# Changing a nanobody against Mediator subunit 31

The target, Mediator of RNA polymerase II transcription subunit 31 from Paramecium: MQKIYDDYKRFQMDLEFVQLLANPQYIYQLATKQYFEDDQFVNYLQYLLYFKRPEFLKYIKYPVCIKMLDCLQNEEFRLQMKDRNFADKISKQIEVTFQILQSK

The starting binder, a 116-residue nanobody: EVQLVESGGGLVQAGGSLGLSCSASGLTSSILLSGWYRQAPGKQREFVARILLADVTYYADTVKGRFTISRDNAKNTVYLQMNSLKPEDTAVYYCSSTTFSGEEYWGQGTLVTVSS

The predicted pose of the binder on its target:
């Protein structure tokens, strides 16, 4: 059976997934379910860095997901996300940052 | 060789329930997402349900609340529980899985017929 790749379909799937990373509680779930121990998943996170290019970045609705994606390139950060308290602190930091930007 | 095989299709009365399974064999790559699609005669294939990492799920509006996608990673199997079936749900149901590298696999489909 011949499979046909559709680059636009691949892009839409990537866009859907990468924006889930804006939620630290989802990252916590990924960490506790040991997805970061899968090298194929870690390589996928690196591949998603293409969203930092201007032509793809314009489709991002939740820019914090790009910051989270950057943090996830660091192994120590991935390990820290297994800790619920750390994930909760990240969530609070995101909320506080958003409130500060809104007040300006 | 990667193969997805759907099972569980058949004839059911309106208002009834049916459970579909999609078993994968030959997988050597990790899966980013899996889903169910359906195609009624003379119509385009349409999205039904999708399951992502950590069991995040999405549903088409037409099935939300009636269908449930799930999976058993130990068995490499994805399920679609279909409740409150309507004649409009009559279609060939296909499962699909997409790897982290973007490789997409499809089953051959299983026919679901809902009679009034």
């Amino acid at each position: 059976m011949q499979k046909i790749y559709d680059d636009y379909k691949r892009f839409q799937m990537d866009l859907e997934f990468v924006q889930l990373l804006a939620n630290p509680q989802y990252i916590y779930q990924l960490a506790t379910k040991q997805y970061f121990e899968d090298d194929q998943f870690v390589n996928y996170l690196q591949y998603l860095l293409y969203f930092k290019r201007p032509e793809f970045l314009k489709y991002i609705k939740y820019p914090v997901c790009i910051k989270m994606l950057d943090c996830l390139q660091n192994e120590e950060f991935r390990l820290q996300m297994k800790d619920r308290n750390f994930a909760d602190k990240i969530s609070k930091q995101i909320e506080v940052t958003f409130q500060i930007l809104q007040s300006k | 060789e990667v193969q997805l095989v759907e099972s569980g299709g058949g004839l059911v009365q309106a208002g009834g329930s049916l459970g579909l399974s999609c078993s994968a064999s030959g997988l050597t790559s990790s899966i980013l997402l899996s889903g169910w699609y359906r195609q009624a005669p003379g119509k385009q294939r349409e999205f039904v349900a999708r399951i992502l990492l950590a069991d995040v799920t999405y549903y088409a509006d037409t099935v939300k609340g009636r269908f449930t996608i799930s999976r058993d990673n130990a068995k490499n199997t994805v399920y679609l529980q279909m409740n409150s079936l309507k004649p409009e749900d009559t279609a060939v149901y296909y499962c699909s899985s997409t790897t982290f590298s973007g490789e997409e696999y499809w089953g051959q489909g299983t026919l679901v017929t809902v009679s009034s």

The site is mostly helical. It includes a charged stretch with target Lys9, Arg10 and Glu16, and a largely nonpolar surface with target Met13, Phe17, Leu20, Tyr26, Leu30, Tyr35, Phe41 and Tyr44. All three binder CDR loops reach it.

Every structure and outcome here is computed, and none is measured. Numbering is sequential along each chain, not by an antibody scheme. Changed residues always belong to the binder, and each round builds on the best design so far.

## Round 1: Ser29 to Glu, Leu33 to Ile, Leu52 to Lys

Is this variant an improvement on the starting design?

Prediction: No, a large step backward.

No reliable complex emerges. Originally, Ser29 grazes target Gln40, Leu33 rests on target Met13, and Leu52 brushes target Glu16, Phe17 and Leu20. Lysine may fit that partly oily patch poorly, but no change is tested alone.

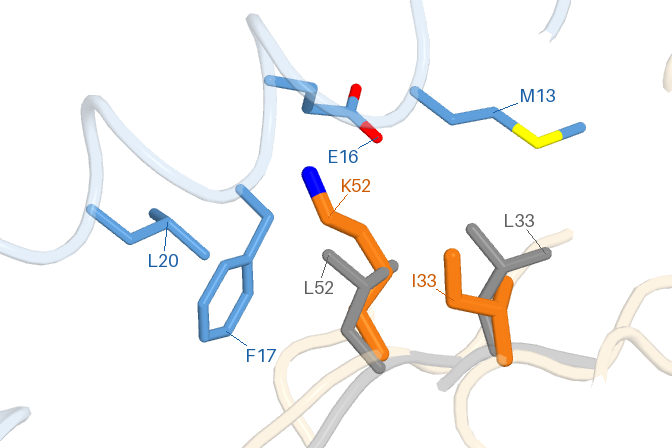
Leu52 to Lys and Leu33 to Ile, laid onto the earlier pose near target Met13, Glu16, Phe17 and Leu20, with old side chains gray, new ones orange and target residues blue. Only one of the repeated predictions is pictured each time, with dashes for its possible hydrogen bonds; the text follows the consensus of the predictions, so the two can differ.

## Round 2: Ala54 to Leu, Val56 to Ala, Tyr58 to Phe

Could these CDR2 changes cost the binder some of its grip?

Prediction: No, the grip tightens.

Leu54 keeps alanine's contacts with target Tyr26 and Lys33 and adds Gln29 and Leu30. The smaller Ala56 leaves target Tyr26 but stays on Leu20, which Phe58 now touches alongside Glu16. Better nonpolar coverage plausibly outweighs the backbone hydrogen bonds lost to target Gln40 and Arg10. All three changes carry forward.

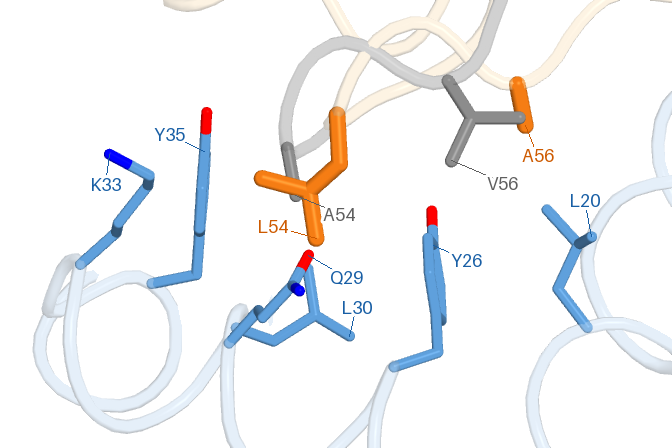
Ala54 to Leu and Val56 to Ala, with target Leu20, Tyr26, Gln29, Leu30 and Lys33.

## Round 3: Phe58 to Ile, Glu104 to Asp

After these changes, does the binder attach better?

Prediction: No, it attaches much less well.

Ile58 keeps target Glu16 but loses Leu20, perhaps for lack of the ring's reach. In CDR3, the shorter Asp104 forms its salt bridge with target Arg10 instead of Lys9.

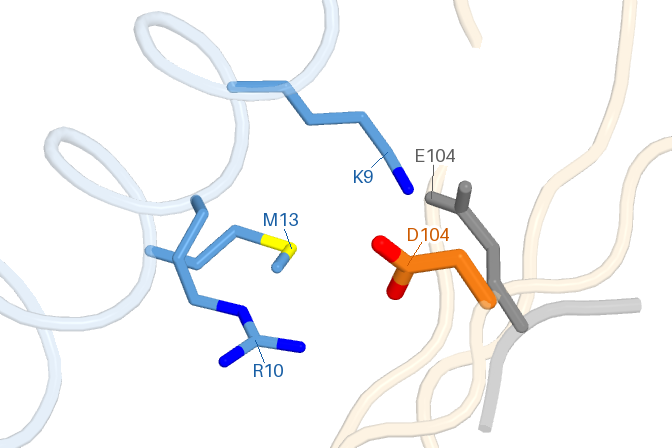
Glu104 to Asp, with target Lys9, Arg10 and Met13.

## Round 4: Ser34 to Thr, Leu54 to Lys, Ala56 to Ser

Do these changes hurt or help binding?

Prediction: They hurt badly.

The binder finds no dependable placement. Ser34 has no lasting target contact to lose. Lys54, however, puts a positive charge where leucine touches target Leu30 and Lys33, and Ser56 brings a hydroxyl to the spot beside target Leu20. Either could be costly.

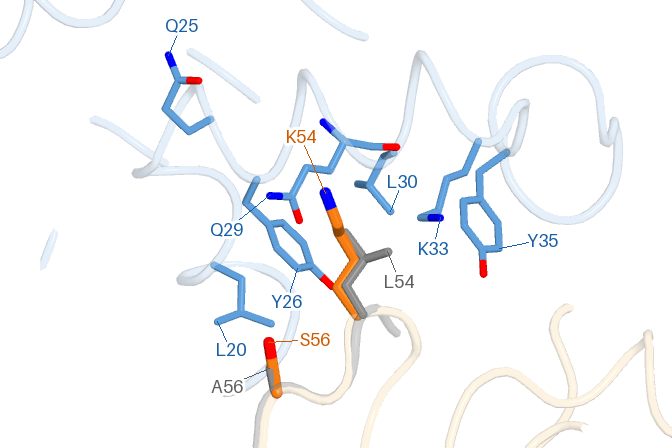
Leu54 to Lys and Ala56 to Ser, laid onto the earlier pose near target Leu20, Tyr26, Leu30 and Lys33.

## Round 5: Ser30 to Ile, Gly102 to Tyr

Does this pair improve on the best design so far?

Prediction: No, it falls far behind.

The complex becomes uncertain. Ser30 in CDR1 only skims target Asp38, as Gly102 in CDR3 does target Arg10, so contacts explain little. Added bulk or lost glycine flexibility may matter.

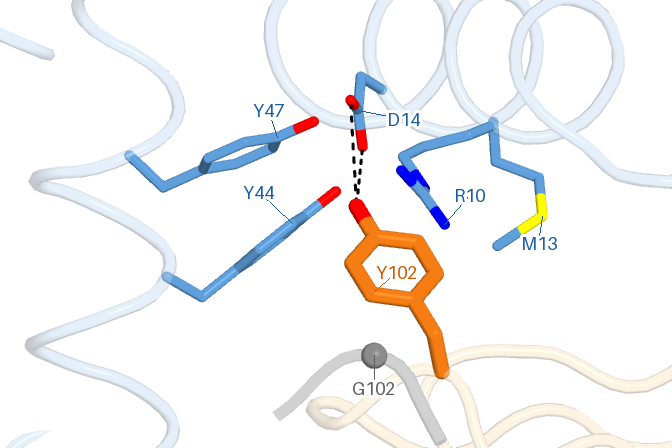
Gly102 to Tyr, with target Arg10, Met13, Asp14, Tyr44 and Tyr47.

## Round 6: Leu32 to Tyr, Leu53 to Tyr

Could these tyrosines weaken the binder's hold?

Prediction: Yes, it loosens greatly.

Before the changes, Leu32 lies against target Phe17 and Tyr44, while Leu53 nestles among target Leu30, Tyr35 and Phe41. Afterward there is no trustworthy arrangement, suggesting that at least one spot cannot take a larger, hydroxyl-bearing ring.

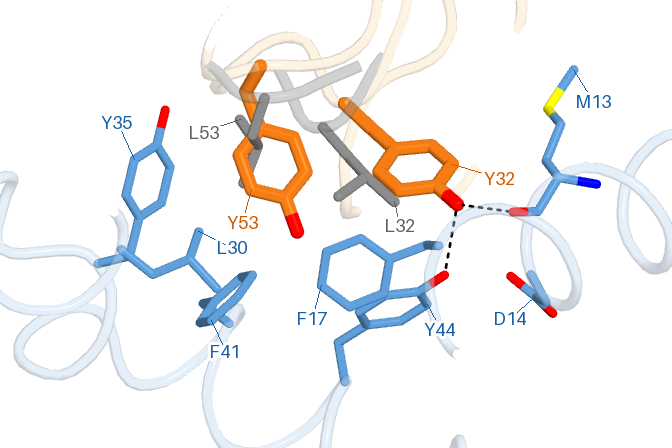
Leu53 to Tyr and Leu32 to Tyr, with target Phe17, Leu30, Tyr35, Phe41 and Tyr44.

## Round 7: Arg50 to Gln, Leu52 to Phe

Does the binder attach better with these CDR2 changes?

Prediction: No, far less well.

No convincing complex forms. Neutral glutamine cannot reproduce Arg50's salt bridge with target Glu16. Phenylalanine may also crowd the space Leu52 fills against target Glu16, Phe17 and Leu20.

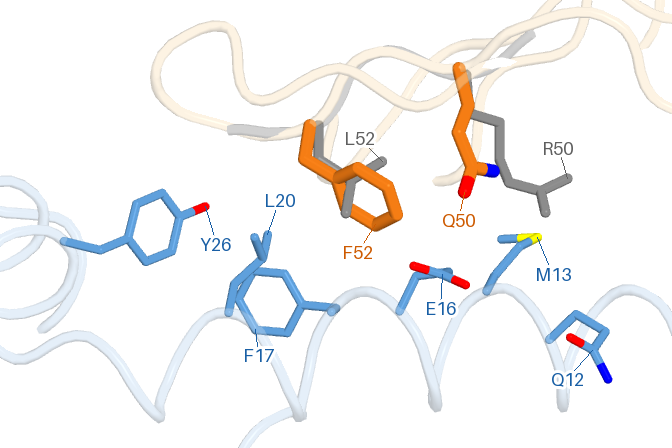
Arg50 to Gln and Leu52 to Phe, with target Met13, Glu16, Phe17 and Leu20.

## Round 8: Ser30 to Lys, Leu54 to His, Thr98 to Val

Is binding hurt or helped by this trio?

Prediction: Hurt, severely.

The binder's position is unresolved. Histidine brings a polar ring to Leu54's place against target Tyr26 and Leu30. Valine removes the hydroxyl of Thr98, beside target Met13, and lysine lengthens a residue that hardly reaches target Asp38. Their effects cannot be separated.

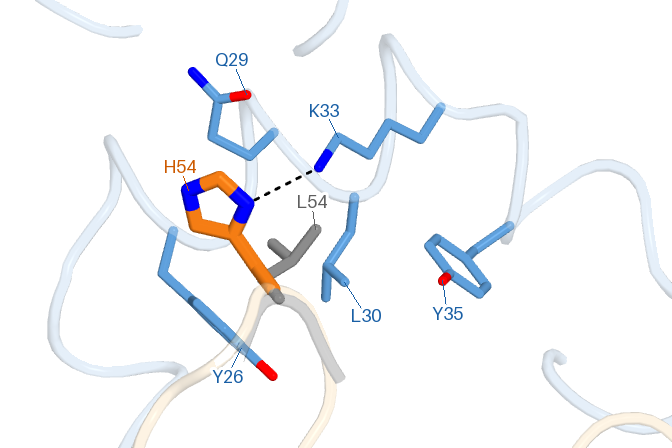
Leu54 to His, with target Tyr26, Gln29, Leu30, Lys33 and Tyr35.

## Round 9: Phe58 to Trp, Glu104 to Asp

Is this variant an advance on the best design so far?

Prediction: No, a major setback.

Trp58 touches target Glu16 but misses Leu20. Asp104 this time preserves the salt bridge with target Lys9, so keeping that charge pair is apparently not enough.

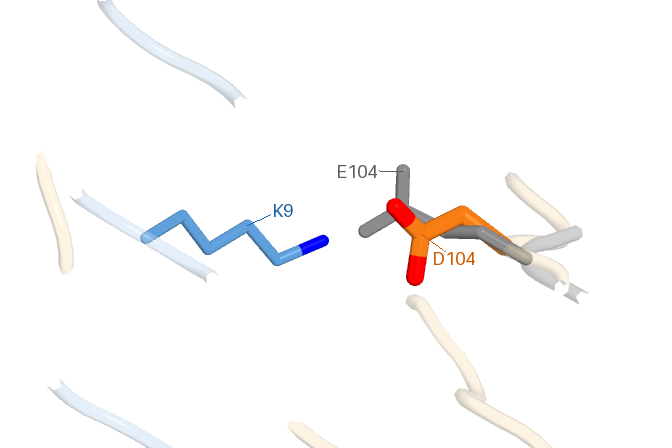
Glu104 to Asp, with target Lys9.

## Round 10: Leu54 to Ala, Phe58 to Tyr

Could restoring these starting residues cost some grip?

Prediction: Yes, the grip loosens.

Ala54 no longer reaches target Leu30, and Tyr58 lets go of target Leu20. With Ala56 still present, this suggests that Leu54, Phe58 or both contribute to the gain in round 2.

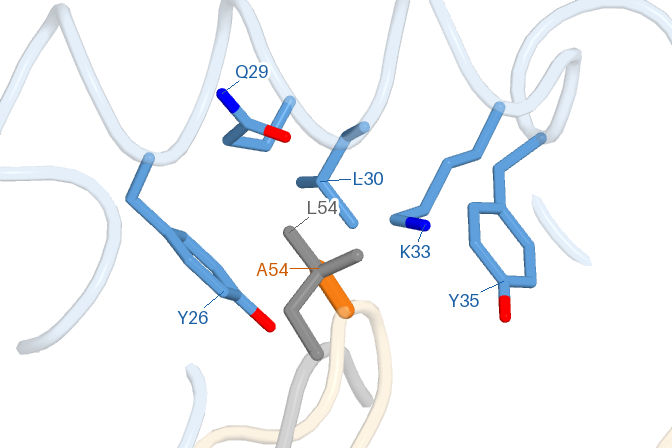
Leu54 to Ala, with target Tyr26, Gln29, Leu30 and Lys33.

## Round 11: Leu33 to Ala, Ser34 to Thr

After these CDR1 changes, does the binder attach better?

Prediction: Yes, it attaches better.

Ala33 still touches target Met13, and Thr34, like serine, makes no persistent target contact. The gains lie elsewhere: binder Leu32 reaches target Met13, and binder Ser30 and Thr98 hydrogen-bond to target Gln40 and Lys9 respectively. Binder Leu52 does lose target Leu20. The pair may let the loops settle differently, and both changes carry forward.

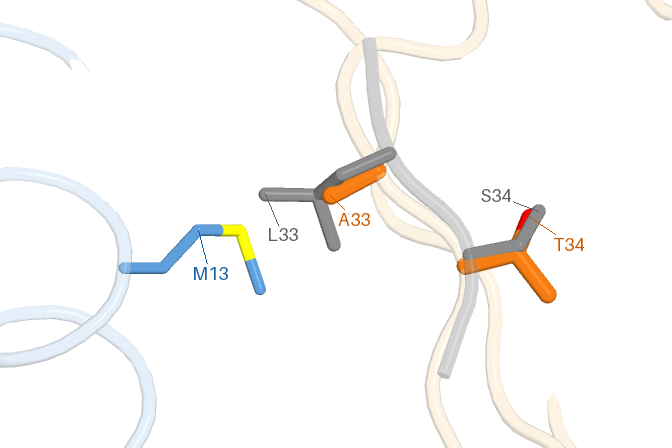
Leu33 to Ala and Ser34 to Thr, with target Met13.

## Round 12: Leu32 to Val, Arg50 to Gln, Phe58 to Gly

Do these changes hurt or help binding?

Prediction: They hurt greatly.

No credible complex remains. Valine shortens the side chain spanning target Met13, Phe17 and Tyr44. Glutamine removes the charge paired with target Glu16, and glycine removes the ring over target Leu20. Several supports probably go at once.

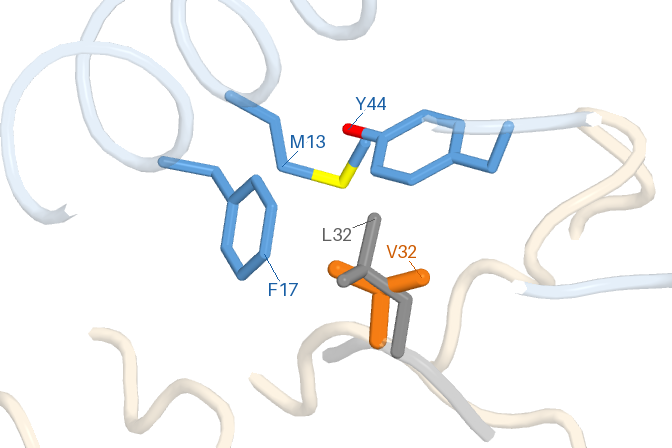
Leu32 to Val, with target Met13, Phe17 and Tyr44.

## Round 13: Leu52 to Gly, Phe58 to Trp

Does this pair improve on the best design so far?

Prediction: No, a step backward.

Gly52 gives up leucine's contacts with target Glu16 and Phe17, while Trp58 here retains both Glu16 and Leu20. Binder Ala33 and Ala56 also lose touch with target Met13 and Leu20 respectively, consistent with looser packing.

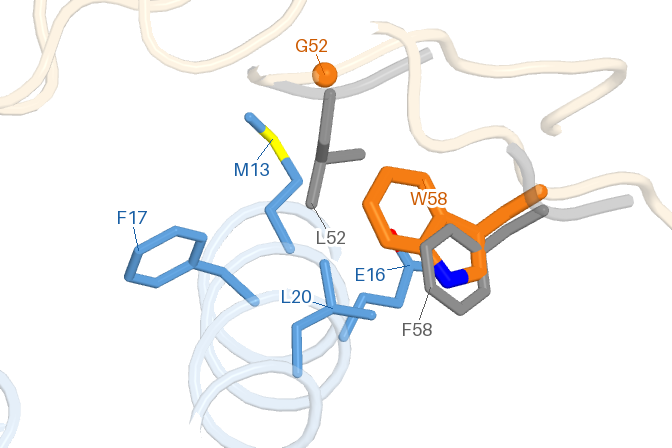
Leu52 to Gly and Phe58 to Trp, with target Met13, Glu16, Phe17 and Leu20.

## Round 14: Phe100 to Met, Glu104 to Lys

Could these CDR3 changes loosen the binder's grip?

Prediction: Yes, it loosens.

Met100 keeps the ring's contacts with target Tyr35, Gln40 and Phe41 but loses Asp38. Lys104 rests against target Arg10. Reversing the charge ends a like-charge approach to target Asp6 but sacrifices the salt bridge with Lys9, possibly a poor trade.

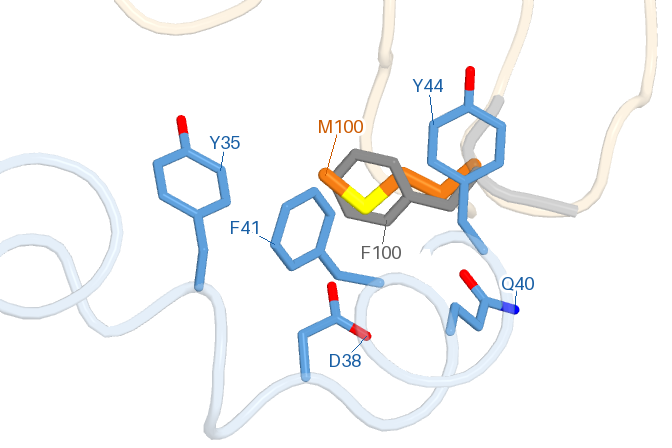
Phe100 to Met, with target Tyr35, Asp38, Gln40 and Phe41.

## Round 15: Arg50 to Lys, Leu52 to Asp

Does the binder attach better after these changes?

Prediction: No, much less well.

Lys50 preserves arginine's contact with target Met13 and salt bridge with Glu16. Asp52 leaves target Glu16 and Phe17 to hydrogen-bond with Tyr26, which loses its bond to the backbone of binder Leu53. An acid replacing nonpolar packing near another acid is the likelier problem.

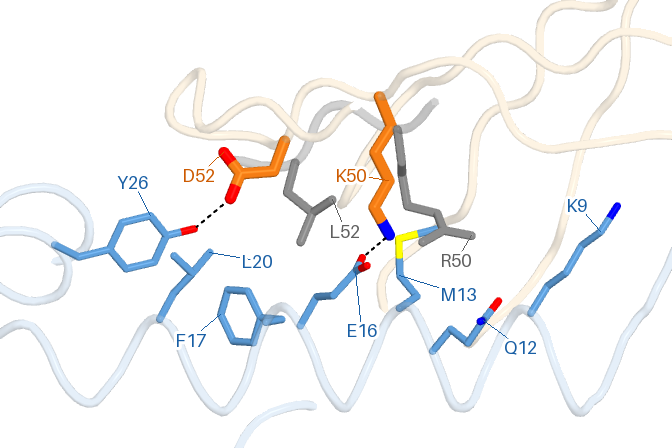
Arg50 to Lys and Leu52 to Asp, with target Met13, Glu16, Phe17 and Tyr26.

## Round 16: Phe58 to Lys, Thr98 to Leu

Does this pair hurt or help binding?

Prediction: It hurts considerably.

Lys58 stays against target Glu16 but forms no salt bridge and loses Leu20. Leu98 keeps target Met13 and adds Arg10, yet cannot supply threonine's hydrogen bond to Lys9. Both losses may contribute.

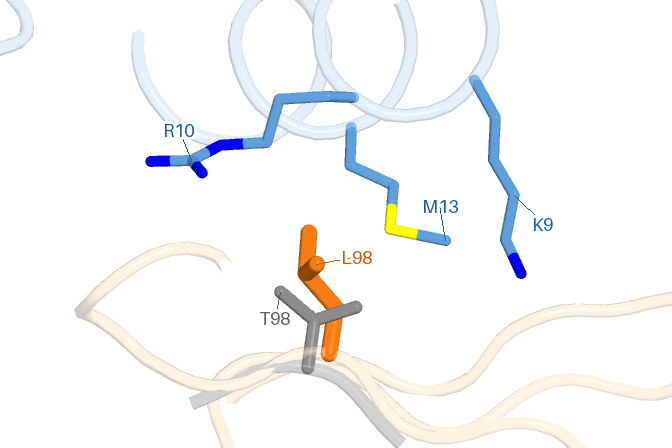
Thr98 to Leu, with target Lys9, Arg10 and Met13.

## Round 17: Ser96 to Gly, Phe100 to Asp

Are these CDR3 changes an improvement?

Prediction: No, a large step backward.

Gly96 loses only a faint contact with target Lys9. Asp100 keeps target Gln40, abandons Tyr35 and Phe41, and sits near the negative Asp38. Lost aromatic packing and charge repulsion probably dominate.

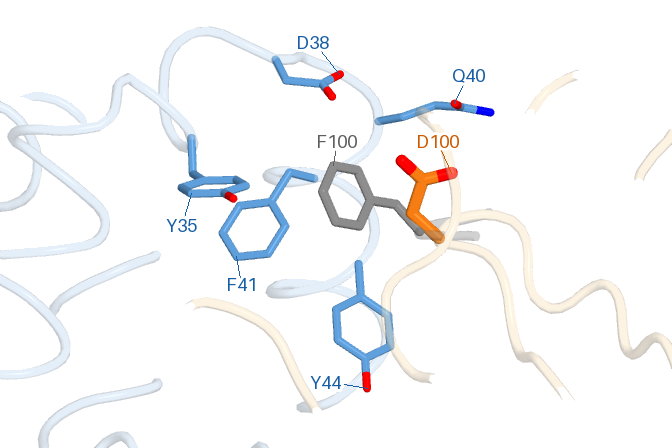
Phe100 to Asp, with target Tyr35, Asp38, Gln40 and Phe41.

## Round 18: Leu54 to Val, Thr98 to Asn

Could these changes cost the binder some grip?

Prediction: No, the grip stays about as before.

Val54 retains target Tyr26, Gln29 and Leu30 and also touches Lys33. Asn98, like threonine, hydrogen-bonds to target Lys9 and rests on Met13. Each seems to preserve the useful chemistry, but without a gain, neither carries forward.

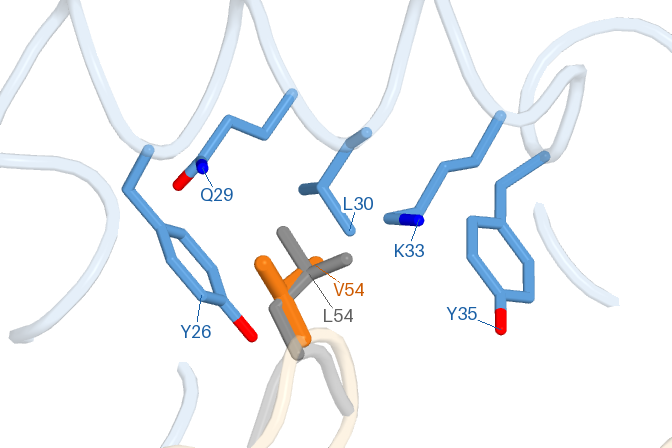
Leu54 to Val, with target Tyr26, Gln29, Leu30 and Lys33.

## Round 19: Leu52 to Ile, Leu54 to Tyr, Phe58 to Leu

After these CDR2 changes, does the binder attach better?

Prediction: No, it attaches far less well.

Ile52 keeps target Glu16 and Phe17. Tyr54 stays on target Tyr26 but trades Gln29 and Leu30 for Lys33 and Tyr35, while Leu58 loses target Leu20 and scarcely reaches Glu16. Binder Leu53's backbone bond to target Tyr26 also disappears, suggesting a displaced loop.

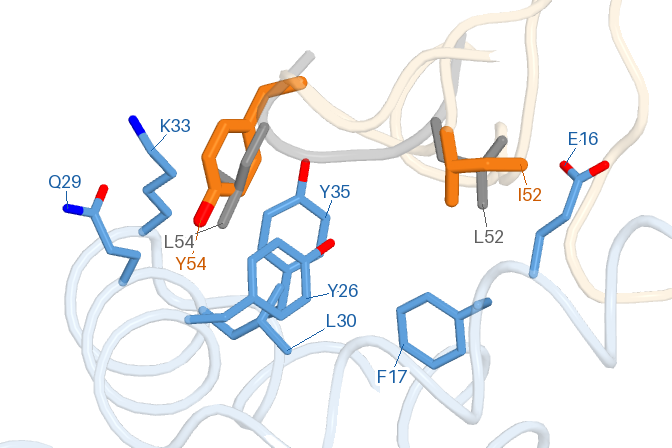
Leu54 to Tyr and Leu52 to Ile, with target Glu16, Phe17, Tyr26, Leu30, Lys33 and Tyr35.

## The final design

The best design overall comes from round 11: EVQLVESGGGLVQAGGSLGLSCSASGLTSSILATGWYRQAPGKQREFVARILLLDATFYADTVKGRFTISRDNAKNTVYLQMNSLKPEDTAVYYCSSTTFSGEEYWGQGTLVTVSS

It carries Leu33 to Ala, Ser34 to Thr, Ala54 to Leu, Val56 to Ala and Tyr58 to Phe. It is predicted to bind far better than the start, with a confidently modelled interface.

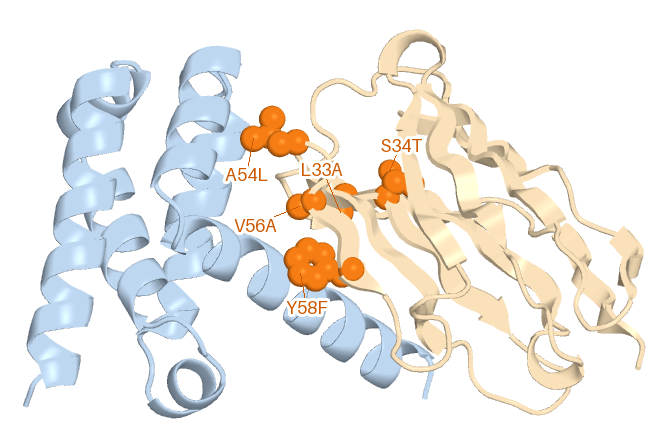
The whole final complex, with the target pale blue, the binder pale orange and side chains that differ from the start as orange spheres.

## What this target wants from a binder

Because changes always come in groups, preferences at single positions are inferences. The predictions favor well-fitted nonpolar side chains in CDR2: Leu52 on target Phe17, Leu53 among target Leu30, Tyr35 and Phe41, leucine or valine at 54 against target Tyr26 and Leu30, and Ala56 with Phe58 over target Leu20. In CDR1 they favor Leu32 across target Met13, Phe17 and Tyr44, with Ala33 and Thr34 alongside. In CDR3 they favor Phe100 against target Tyr35 and Phe41.

The favored polar partners are Arg50 for target Glu16, Ser30 for target Gln40, and Glu104 plus a small hydrogen-bonding residue at 98, threonine or asparagine, for target Lys9.

The predictions argue against charge or large size changes at 52, charged or ring side chains at 54, replacing Phe58, removing the charge at 50, and placing an acid at 100 beside target Asp38.